# Mutating a minibinder against a STAS/SEC14 domain-containing protein

A tyrosine on one of the target's helices offered a binder two things at once: an aromatic ring to lean against and a hydroxyl for hydrogen bonding. The target was a STAS/SEC14 domain-containing protein from Hymenobacteraceae, and the binder was a 73-residue minibinder.

Target sequence: MILFENGVIKLEYLPASDILELAYPDLHEFILPEIKNSVDVLVGNAINYDVKKVLPDSSRTLVEVNDEKSRETTVYLIEGLMKTRISKLAKLQSGNSVVEITAQNNISHVLQSMPLTFDLRSFSNKADALKWLEG

Starting binder: QKSFEFSDEEIDRFERILASGPPDAYQQVKDRAAEILREEFGPVKARKAARVFADMLVLYLQGRANPLFRRRQ

This is the structural model for those sequences.
């Protein structure tokens, strides 16, 4: 069930599993405000409906952005989700190895900077991510 | 991936109910959505999903949500 979609991102609720799925866009400087707004929508839905499981999907993210902007987006997402009652975040990895290395560096930075209130795991395929979220 | 989507006919009916403005229009939409969703997900999951959907439809009609409900065709 699609809750929000523009030409860049999609937020979907999966009723069978009670999962909020966010398809991450290609991050460009000119879309950064749209990304932050999409995080606000994700966080708002997770609070309003007491959703415990989220699936950020980076599998279609193929273009790098500035490292500072990429880190800012990751911090904004994680800080937002720490305000919710989620217990699990399953990140679906980018198919672009350079993009994924940047994402892993940002996650490592966040883990060193703040104690997360939820379990975070990265996956190379969606089936494994969904299975872990249900477990 | 298990997505659910209402038909365009069902969405048009929900929009007409909200636009006609009975005092309980939101509740009518939520109840009808839950009835439809119950067949796929059972009553408990359907009730939550119906609330999520009805809230998004209200935001859409207020011009505050993405209109992609109608672009699934």
């Amino acid at each position: 069930m699609i809750l929000f979609e523009n030409g860049v991102i999609k937020l979907e609720y999966l009723p069978a599993s009670d999962i909020l799925e966010l398809a991450y866009p290609d991050l460009h400087e000119f879309i950064l405000p749209e990304i932050k707004n999409s995080v606000d929508v994700l966080v708002g839905n997770a609070i309003n409906y007491d959703v415990k499981k989220v699936l950020p999907d980076s599998s279609r993210t193929l273009v790098e952005v500035n490292d500072e902007k990429s880190r800012e987006t990751t911090v904004y997402l994680i800080e937002g989700l720490m305000k919710t009652r989620i217990s699990k975040l399953a990140k679906l990895q980018s198919g672009n190895s350079v993009v994924e290395i940047t994402a892993q560096n940002n996650i490592s930075h966040v883990l060193q900077s703040m104690p997360l209130t939820f379990d975070l795991r990265s996956f190379s395929n969606k089936a494994d991510a969904l299975k872990w979220l249900e477990g | 991936q298990k997505s659910f989507e209402f038909s365009d006919e069902e969405i048009d009916r929900f929009e007409r109910i909200l636009a006609s403005g009975p005092p309980d229009a939101y509740q009518q939409v939520k109840d009808r959505a839950a009835e439809i969703l119950r067949e796929e997900f059972g009553p408990v999951k359907a009730r939550k999903a119906a609330r999520v959907f009805a809230d998004m439809l209200v935001l859409y009609l207020q011009g505050r949500a993405n209109p992609l409900f109608r672009r699934r065709q």

All structures and outcomes here came from computation, not from experiment.

That tyrosine, target Y49, lay near strand residues M1, L3, Y13 and D18 and a loop carrying P15 and A16. The binder met this surface mainly with its third helix. Each candidate carried several binder mutations and was compared with the parent, the best design up to that point.

## S3Q, F4I and A49L

Together, S3Q, F4I and A49L were computed to be unfavorable. In the parent's N-terminal loop, S3 hydrogen-bonded to target E12, and F4 made a backbone hydrogen bond with target M1. Binder A49, in helix 3, rested against target P15, where leucine may have been too bulky. The candidate had no reliable placement, so this remained a guess.

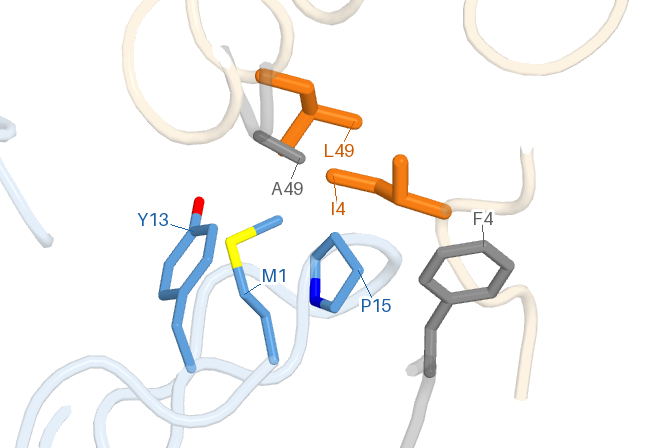
Binder A49L and F4I near target M1, Y13 and P15, with old side chains gray, new ones orange and target residues blue. The close-ups each come from a single predicted structure, whose polar contacts are dashed; the text follows the consensus of the predictions, so the two can differ.

## F41E, F53H and N66K

The combination of F41E, F53H and N66K was computed to be strongly unfavorable, and its binding mode was uncertain. Binder F41, in helix 2, had covered target P15 and A16. F53 had met target M1, and loop residue N66 had met target F4. Putting charged or polar groups against these nonpolar partners plausibly cost hydrophobic contact.

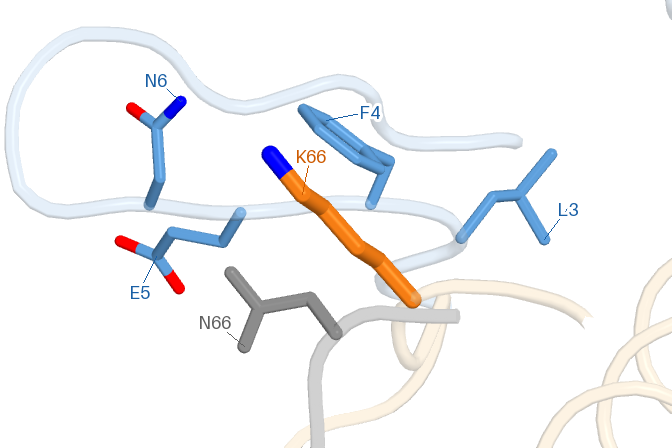
Binder N66K, laid onto the parent's pose, near target L3, F4, E5 and N6.

## S3R and L68Y

S3R with L68Y was computed to be favorable and became the parent. The mutated loop positions did not explain why. Binder R3 lost the serine's hydrogen bond to target E12, and Y68 only grazed target I2, whereas leucine had lain against target E5.

Elsewhere, binder R51 gained a hydrogen bond to target N48, which may have helped. Binder K48, V52 and N66 lost their packing against target Y49, L3 and F4, respectively.

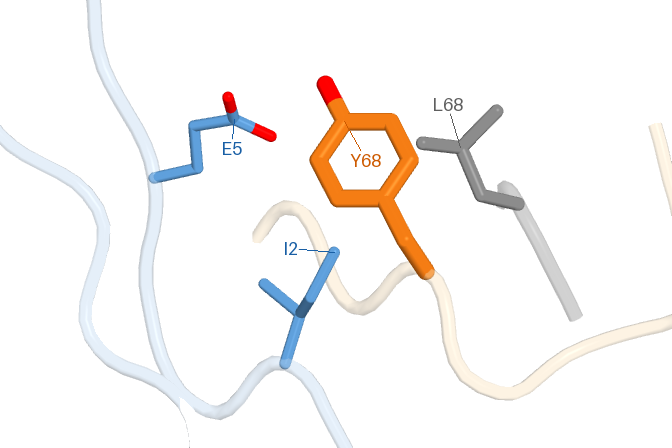
Binder L68Y near target I2 and E5, with the old binder laid onto the new pose.

## A49W, M56F and Y68F

A49W, M56F and Y68F were computed to be highly unfavorable, with no dependable model of the complex. Binder A49 had sat against target P15 and M56 against target L3, while Y68 had brushed target I2. Two larger aromatic side chains on helix 3, especially tryptophan in place of a methyl group, could have held the helix off the surface.

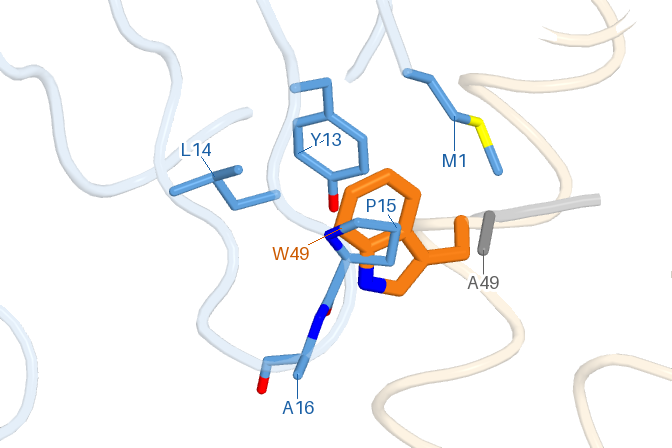
Binder A49W, laid onto the parent's pose, near target M1, Y13, L14, P15 and A16.

## K48R, R51Q and P67V

A large unfavorable change was computed for K48R, R51Q and P67V. Binder K48 had formed a salt bridge with target D18 and hydrogen bonds to the backbone of target Y49 and D50. R51 had engaged target N48 and Y49, and P67 had skimmed target I2. Arginine keeps lysine's charge, but its broad, flat end may not have suited the same partners. No trustworthy placement emerged to check this.

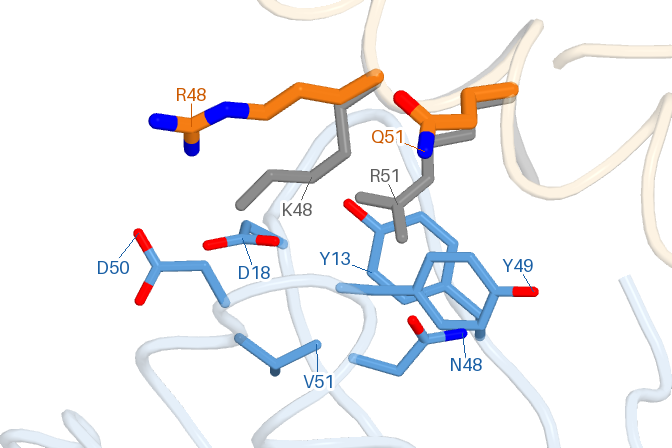
Binder K48R and R51Q, laid onto the parent's pose, near target Y13, D18, N48, Y49 and D50.

## K45R, K48Q and Y68Q

K45R, K48Q and Y68Q were computed to be very unfavorable, leaving the binder's position unresolved. Binder K45 had lain against target A16 and hydrogen-bonded to its backbone, while Y68 had little contact to lose. Neutral glutamine at binder position 48 could not preserve the salt bridge to target D18, making it a reasonable suspect.

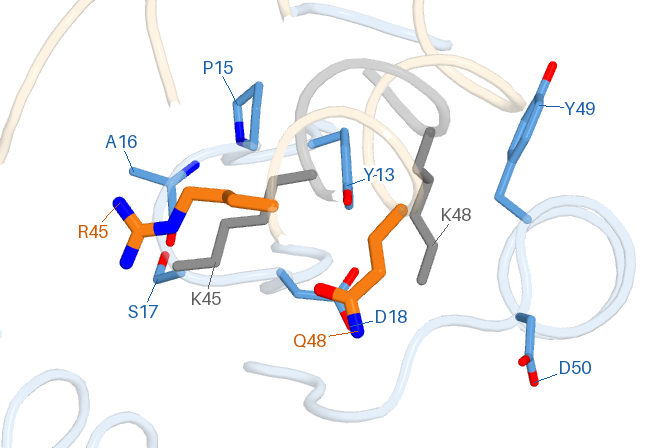
Binder K48Q and K45R, laid onto the parent's pose, near target A16, D18, Y49 and D50.

## K2L, K48D and M56R

The computed effect of K2L, K48D and M56R was sharply unfavorable, with no credible bound arrangement. Binder K2 had only grazed target A16. The other mutations looked more disruptive: K48D would put a negative charge beside acidic target D18, and M56R a positive one against nonpolar target L3.

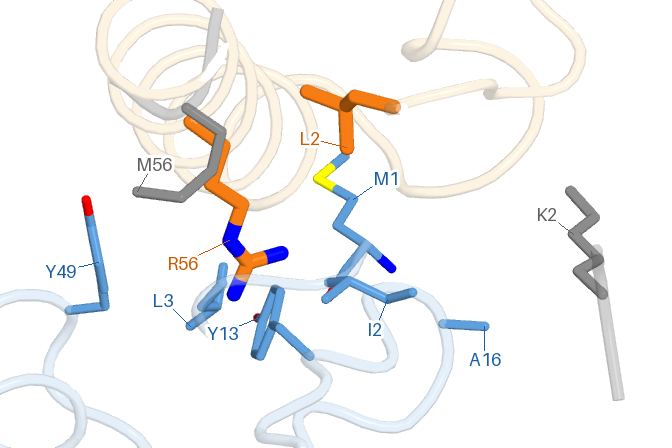
Binder M56R and K2L, laid onto the parent's pose, near target M1, L3, A16 and Y49.

## F41Y, K45N and R51K

F41Y, K45N and R51K were computed to be favorable and were carried forward. Binder Y41 kept an aromatic ring over target P15 and A16. The shorter N45 hydrogen-bonded to the backbone of target P15 in place of A16. K51 preserved arginine's hydrogen bonds to target N48 and its contact with target Y49.

Binder E5, K48 and V52 gained packing against target M1, D50 and L3, respectively. Losses included binder K48's hydrogen bond to the target Y49 backbone, V52's contact with target Y13 and M56's with target L3. These conservative mutations may have let the helix settle differently, but none was tested alone.

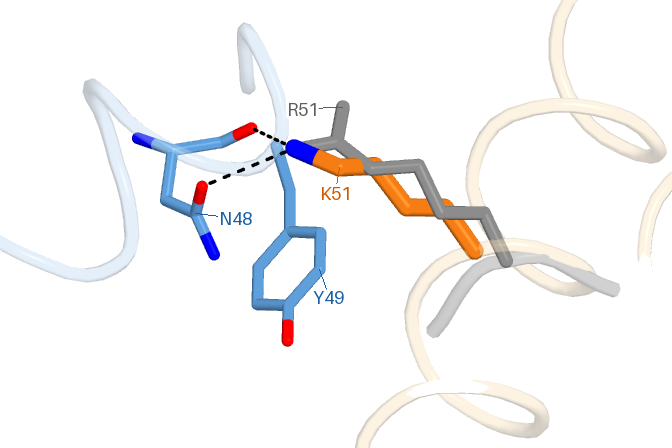
Binder R51K beside target N48 and Y49.

## R3T, D55W and Y68I

For R3T, D55W and Y68I, the computed result was markedly unfavorable, and the complex could not be modelled with confidence. Binder R3 had been peripheral, and Y68 now lay against target M1. Binder D55 had both touched and hydrogen-bonded to target Y49. Aspartate is a compact acceptor suited to a tyrosine hydroxyl, a role that bulky tryptophan probably could not fill.

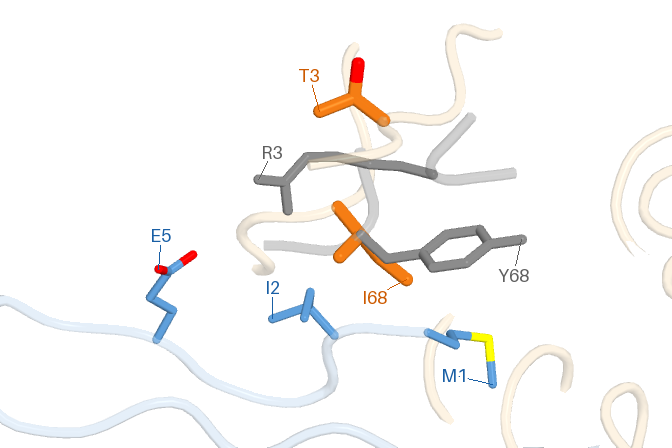
Binder Y68I and R3T near target M1, I2 and E5.

## N45Y, V52L and F53Q

N45Y, V52L and F53Q proved strongly unfavorable in the computation, with no reliable placement. Binder V52 had nestled among target M1, L3 and Y49, and F53 had just reached target M1. Leucine branches farther from the backbone than valine and may have fitted poorly. Equally, N45Y may have broken the hydrogen bond to the target P15 backbone.

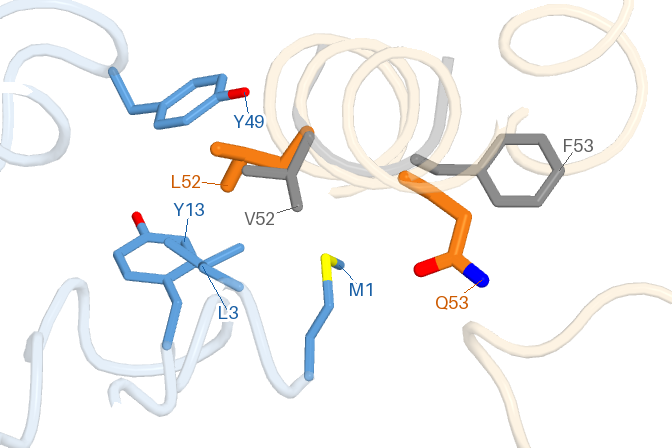
Binder V52L and F53Q near target M1, L3, Y13 and Y49.

## K2R, V52I and A65S

K2R, V52I and A65S were computed to be favorable, giving a new parent. Binder loop positions 2 and 65 had no stable target contact before or after. I52 kept valine's partners and also reached target Y13. Isoleucine retains valine's branching near the backbone while adding a carbon, so better filling of this hydrophobic patch was a plausible, though not isolated, cause. Binder N45 also gained contact with target D18, while A49 drew away from target P15.

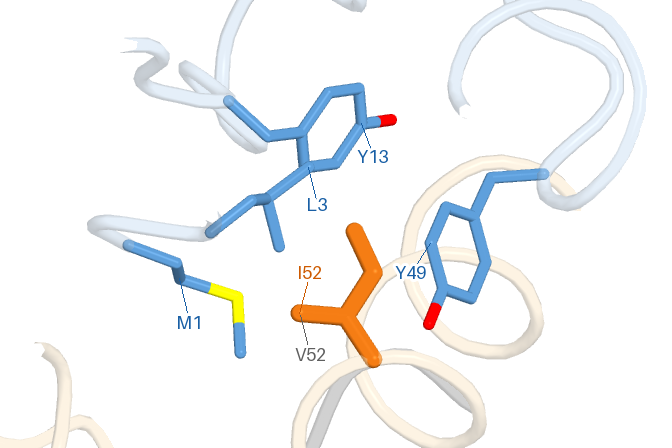
Binder V52I among target M1, L3, Y13 and Y49.

## A49Q and R70G

Pairing A49Q with R70G was computed to be highly unfavorable and left the binding mode in doubt. Binder A49 had lightly touched target M1, Y13 and P15, perhaps leaving too little room for glutamine. In the binder's C-terminal loop, R70G removed the side chain that had formed a salt bridge with target E5.

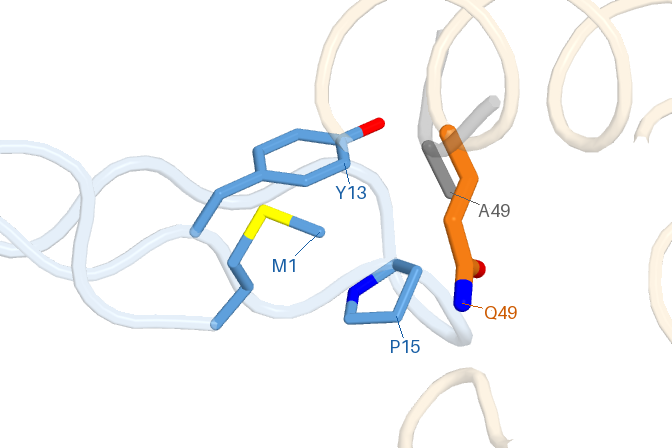
Binder A49Q near target M1, Y13 and P15.

## K51Q and R70Q

K51Q with R70Q was computed to be roughly neutral, and the parent was retained. Binder Q51 stayed against target Y49 but lost the hydrogen bonds to target N48, and Q70 lost the salt bridge to target E5. Those polar contacts therefore seemed dispensable. This shifted suspicion toward A49Q in the previous candidate, although glycine at binder position 70 might have had its own cost.

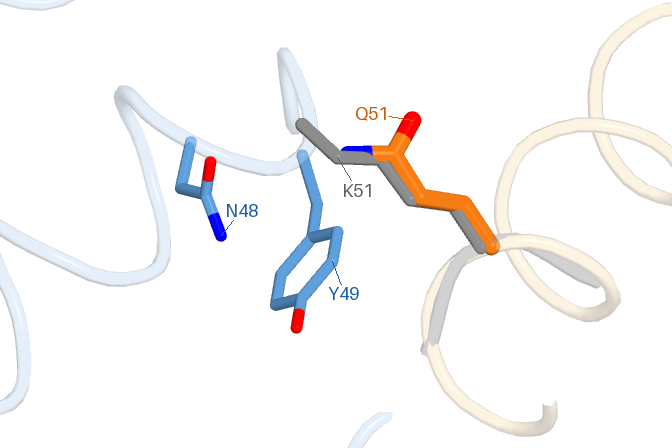
Binder K51Q beside target N48 and Y49.

## N45Q, K48E and K51A

N45Q, K48E and K51A were computed to be severely unfavorable, with no well-defined complex. Binder K48 had touched target Y13, D18 and D50, pairing with D18's charge and D50's backbone. Glutamate would likely be repelled there. The other mutations also put at risk binder N45's hydrogen bond to target P15 and K51's contacts with target N48 and Y49.

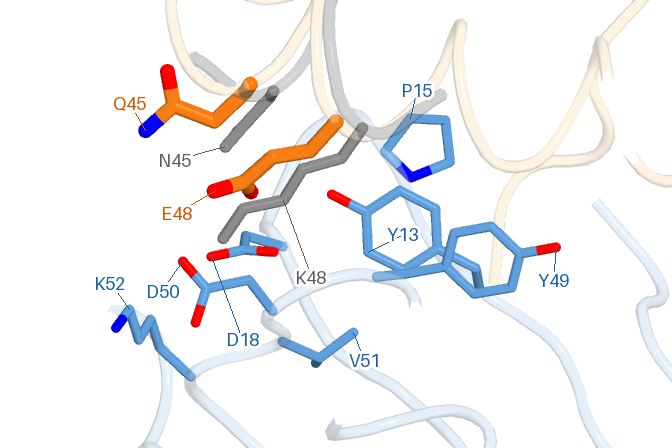
Binder K48E and N45Q, laid onto the parent's pose, near target Y13, P15, D18 and D50.

## K48R, A49Q and P67Q

Combining K48R, A49Q and P67Q gave a strongly unfavorable computed outcome and no dependable placement. K48R again altered the partner of target D18, and A49Q again added bulk near target M1, Y13 and P15. Binder P67 by now lay along target I2, L3, F4 and E5, so losing its rigid ring could also have mattered.

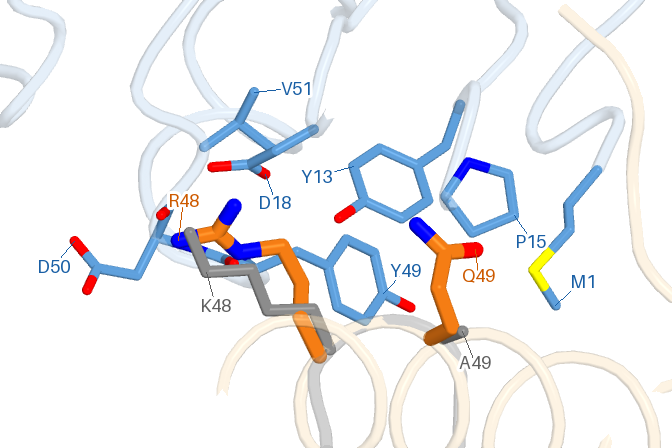
Binder K48R and A49Q, laid onto the parent's pose, near target M1, Y13, P15 and D18.

## Y41M and M56F

Y41M and M56F were computed to be very unfavorable. Binder M41 kept target P15 but lost A16, while F56 pressed against target L3 and Y49, which methionine had only brushed.

The binder shifted. Its F53 and Y68 gained contact with target M1 and I2, respectively, but its E5 left target M1 and its N45 lost target P15 and D18. Added contact around the phenylalanine apparently did not compensate for poorer seating against the target's loop.

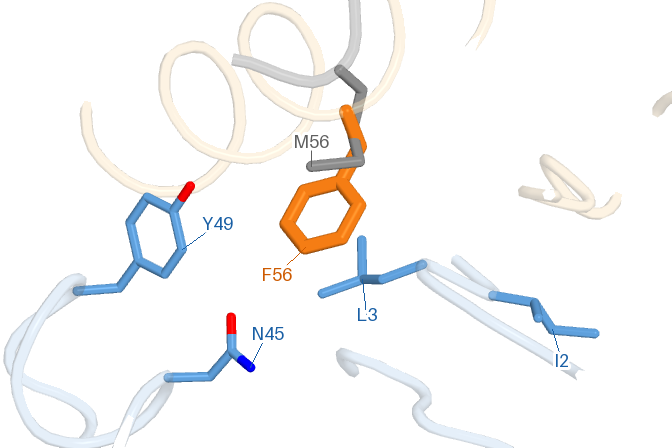
Binder M56F near target I2, L3, N45 and Y49.

## K30M, V58S and N66P

K30M, V58S and N66P were computed to be favorable and were kept. None of these binder positions, in helix 2, helix 3 and the C-terminal loop, held a lasting target contact before or after. Any benefit was presumably indirect, perhaps through proline stiffening the loop.

Binder R2 and Y68 gained contact with target I2, and M56 with target L3. Binder K48 lost packing against target D50, as did P67 against target I2 and F4.

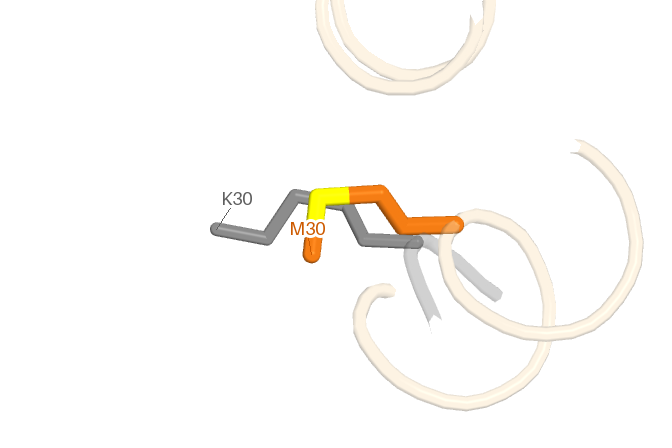
Binder K30M, with no target residue close enough to be drawn.

## The resulting design

The candidate with K30M, V58S and N66P was the best overall. It was computed to be far more favorable than the start, with a confidently predicted interface.

Final binder: QRRFEFSDEEIDRFERILASGPPDAYQQVMDRAAEILREEYGPVNARKAAKIFADMLSLYLQGRSPPYFRRRQ

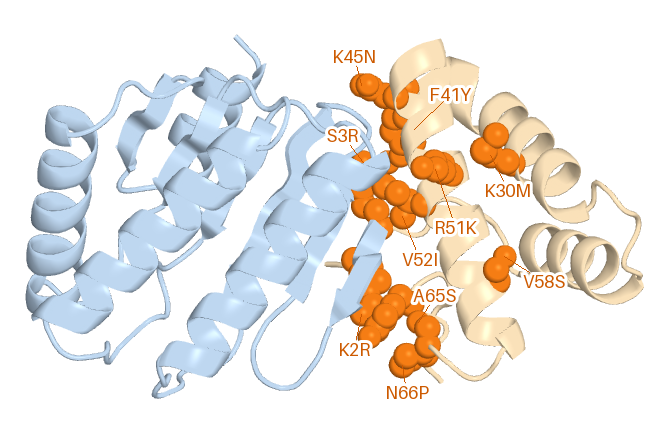
The whole final complex, with the target pale blue, the binder pale orange and side chains that differ from the start as orange spheres.

## What this target wants from a binder

The predictions favored a closely fitted third helix. Binder position 52 suited a beta-branched hydrophobic residue, ultimately isoleucine, against target M1, L3, Y13 and Y49. Around it, they favored small A49, flexible M56 against target L3, and D55 hydrogen-bonded to target Y49. Lysine at binder position 48 paired with target D18 and the D50 backbone, and every candidate that replaced it fared far worse.

At the edges, the models favored an aromatic ring at binder position 41 over target P15 and A16, with N45 reaching the P15 backbone. Binder Y68 ended up along target I2 through E5, hydrogen-bonded to the E5 backbone. Binder positions 51 and 70 tolerated glutamine.

The predictions argued against acidic residues facing target D18, charges against the nonpolar patches, and extra bulk at binder positions 49, 55 and 56. Because mutations always came in groups, each of these preferences remained an inference.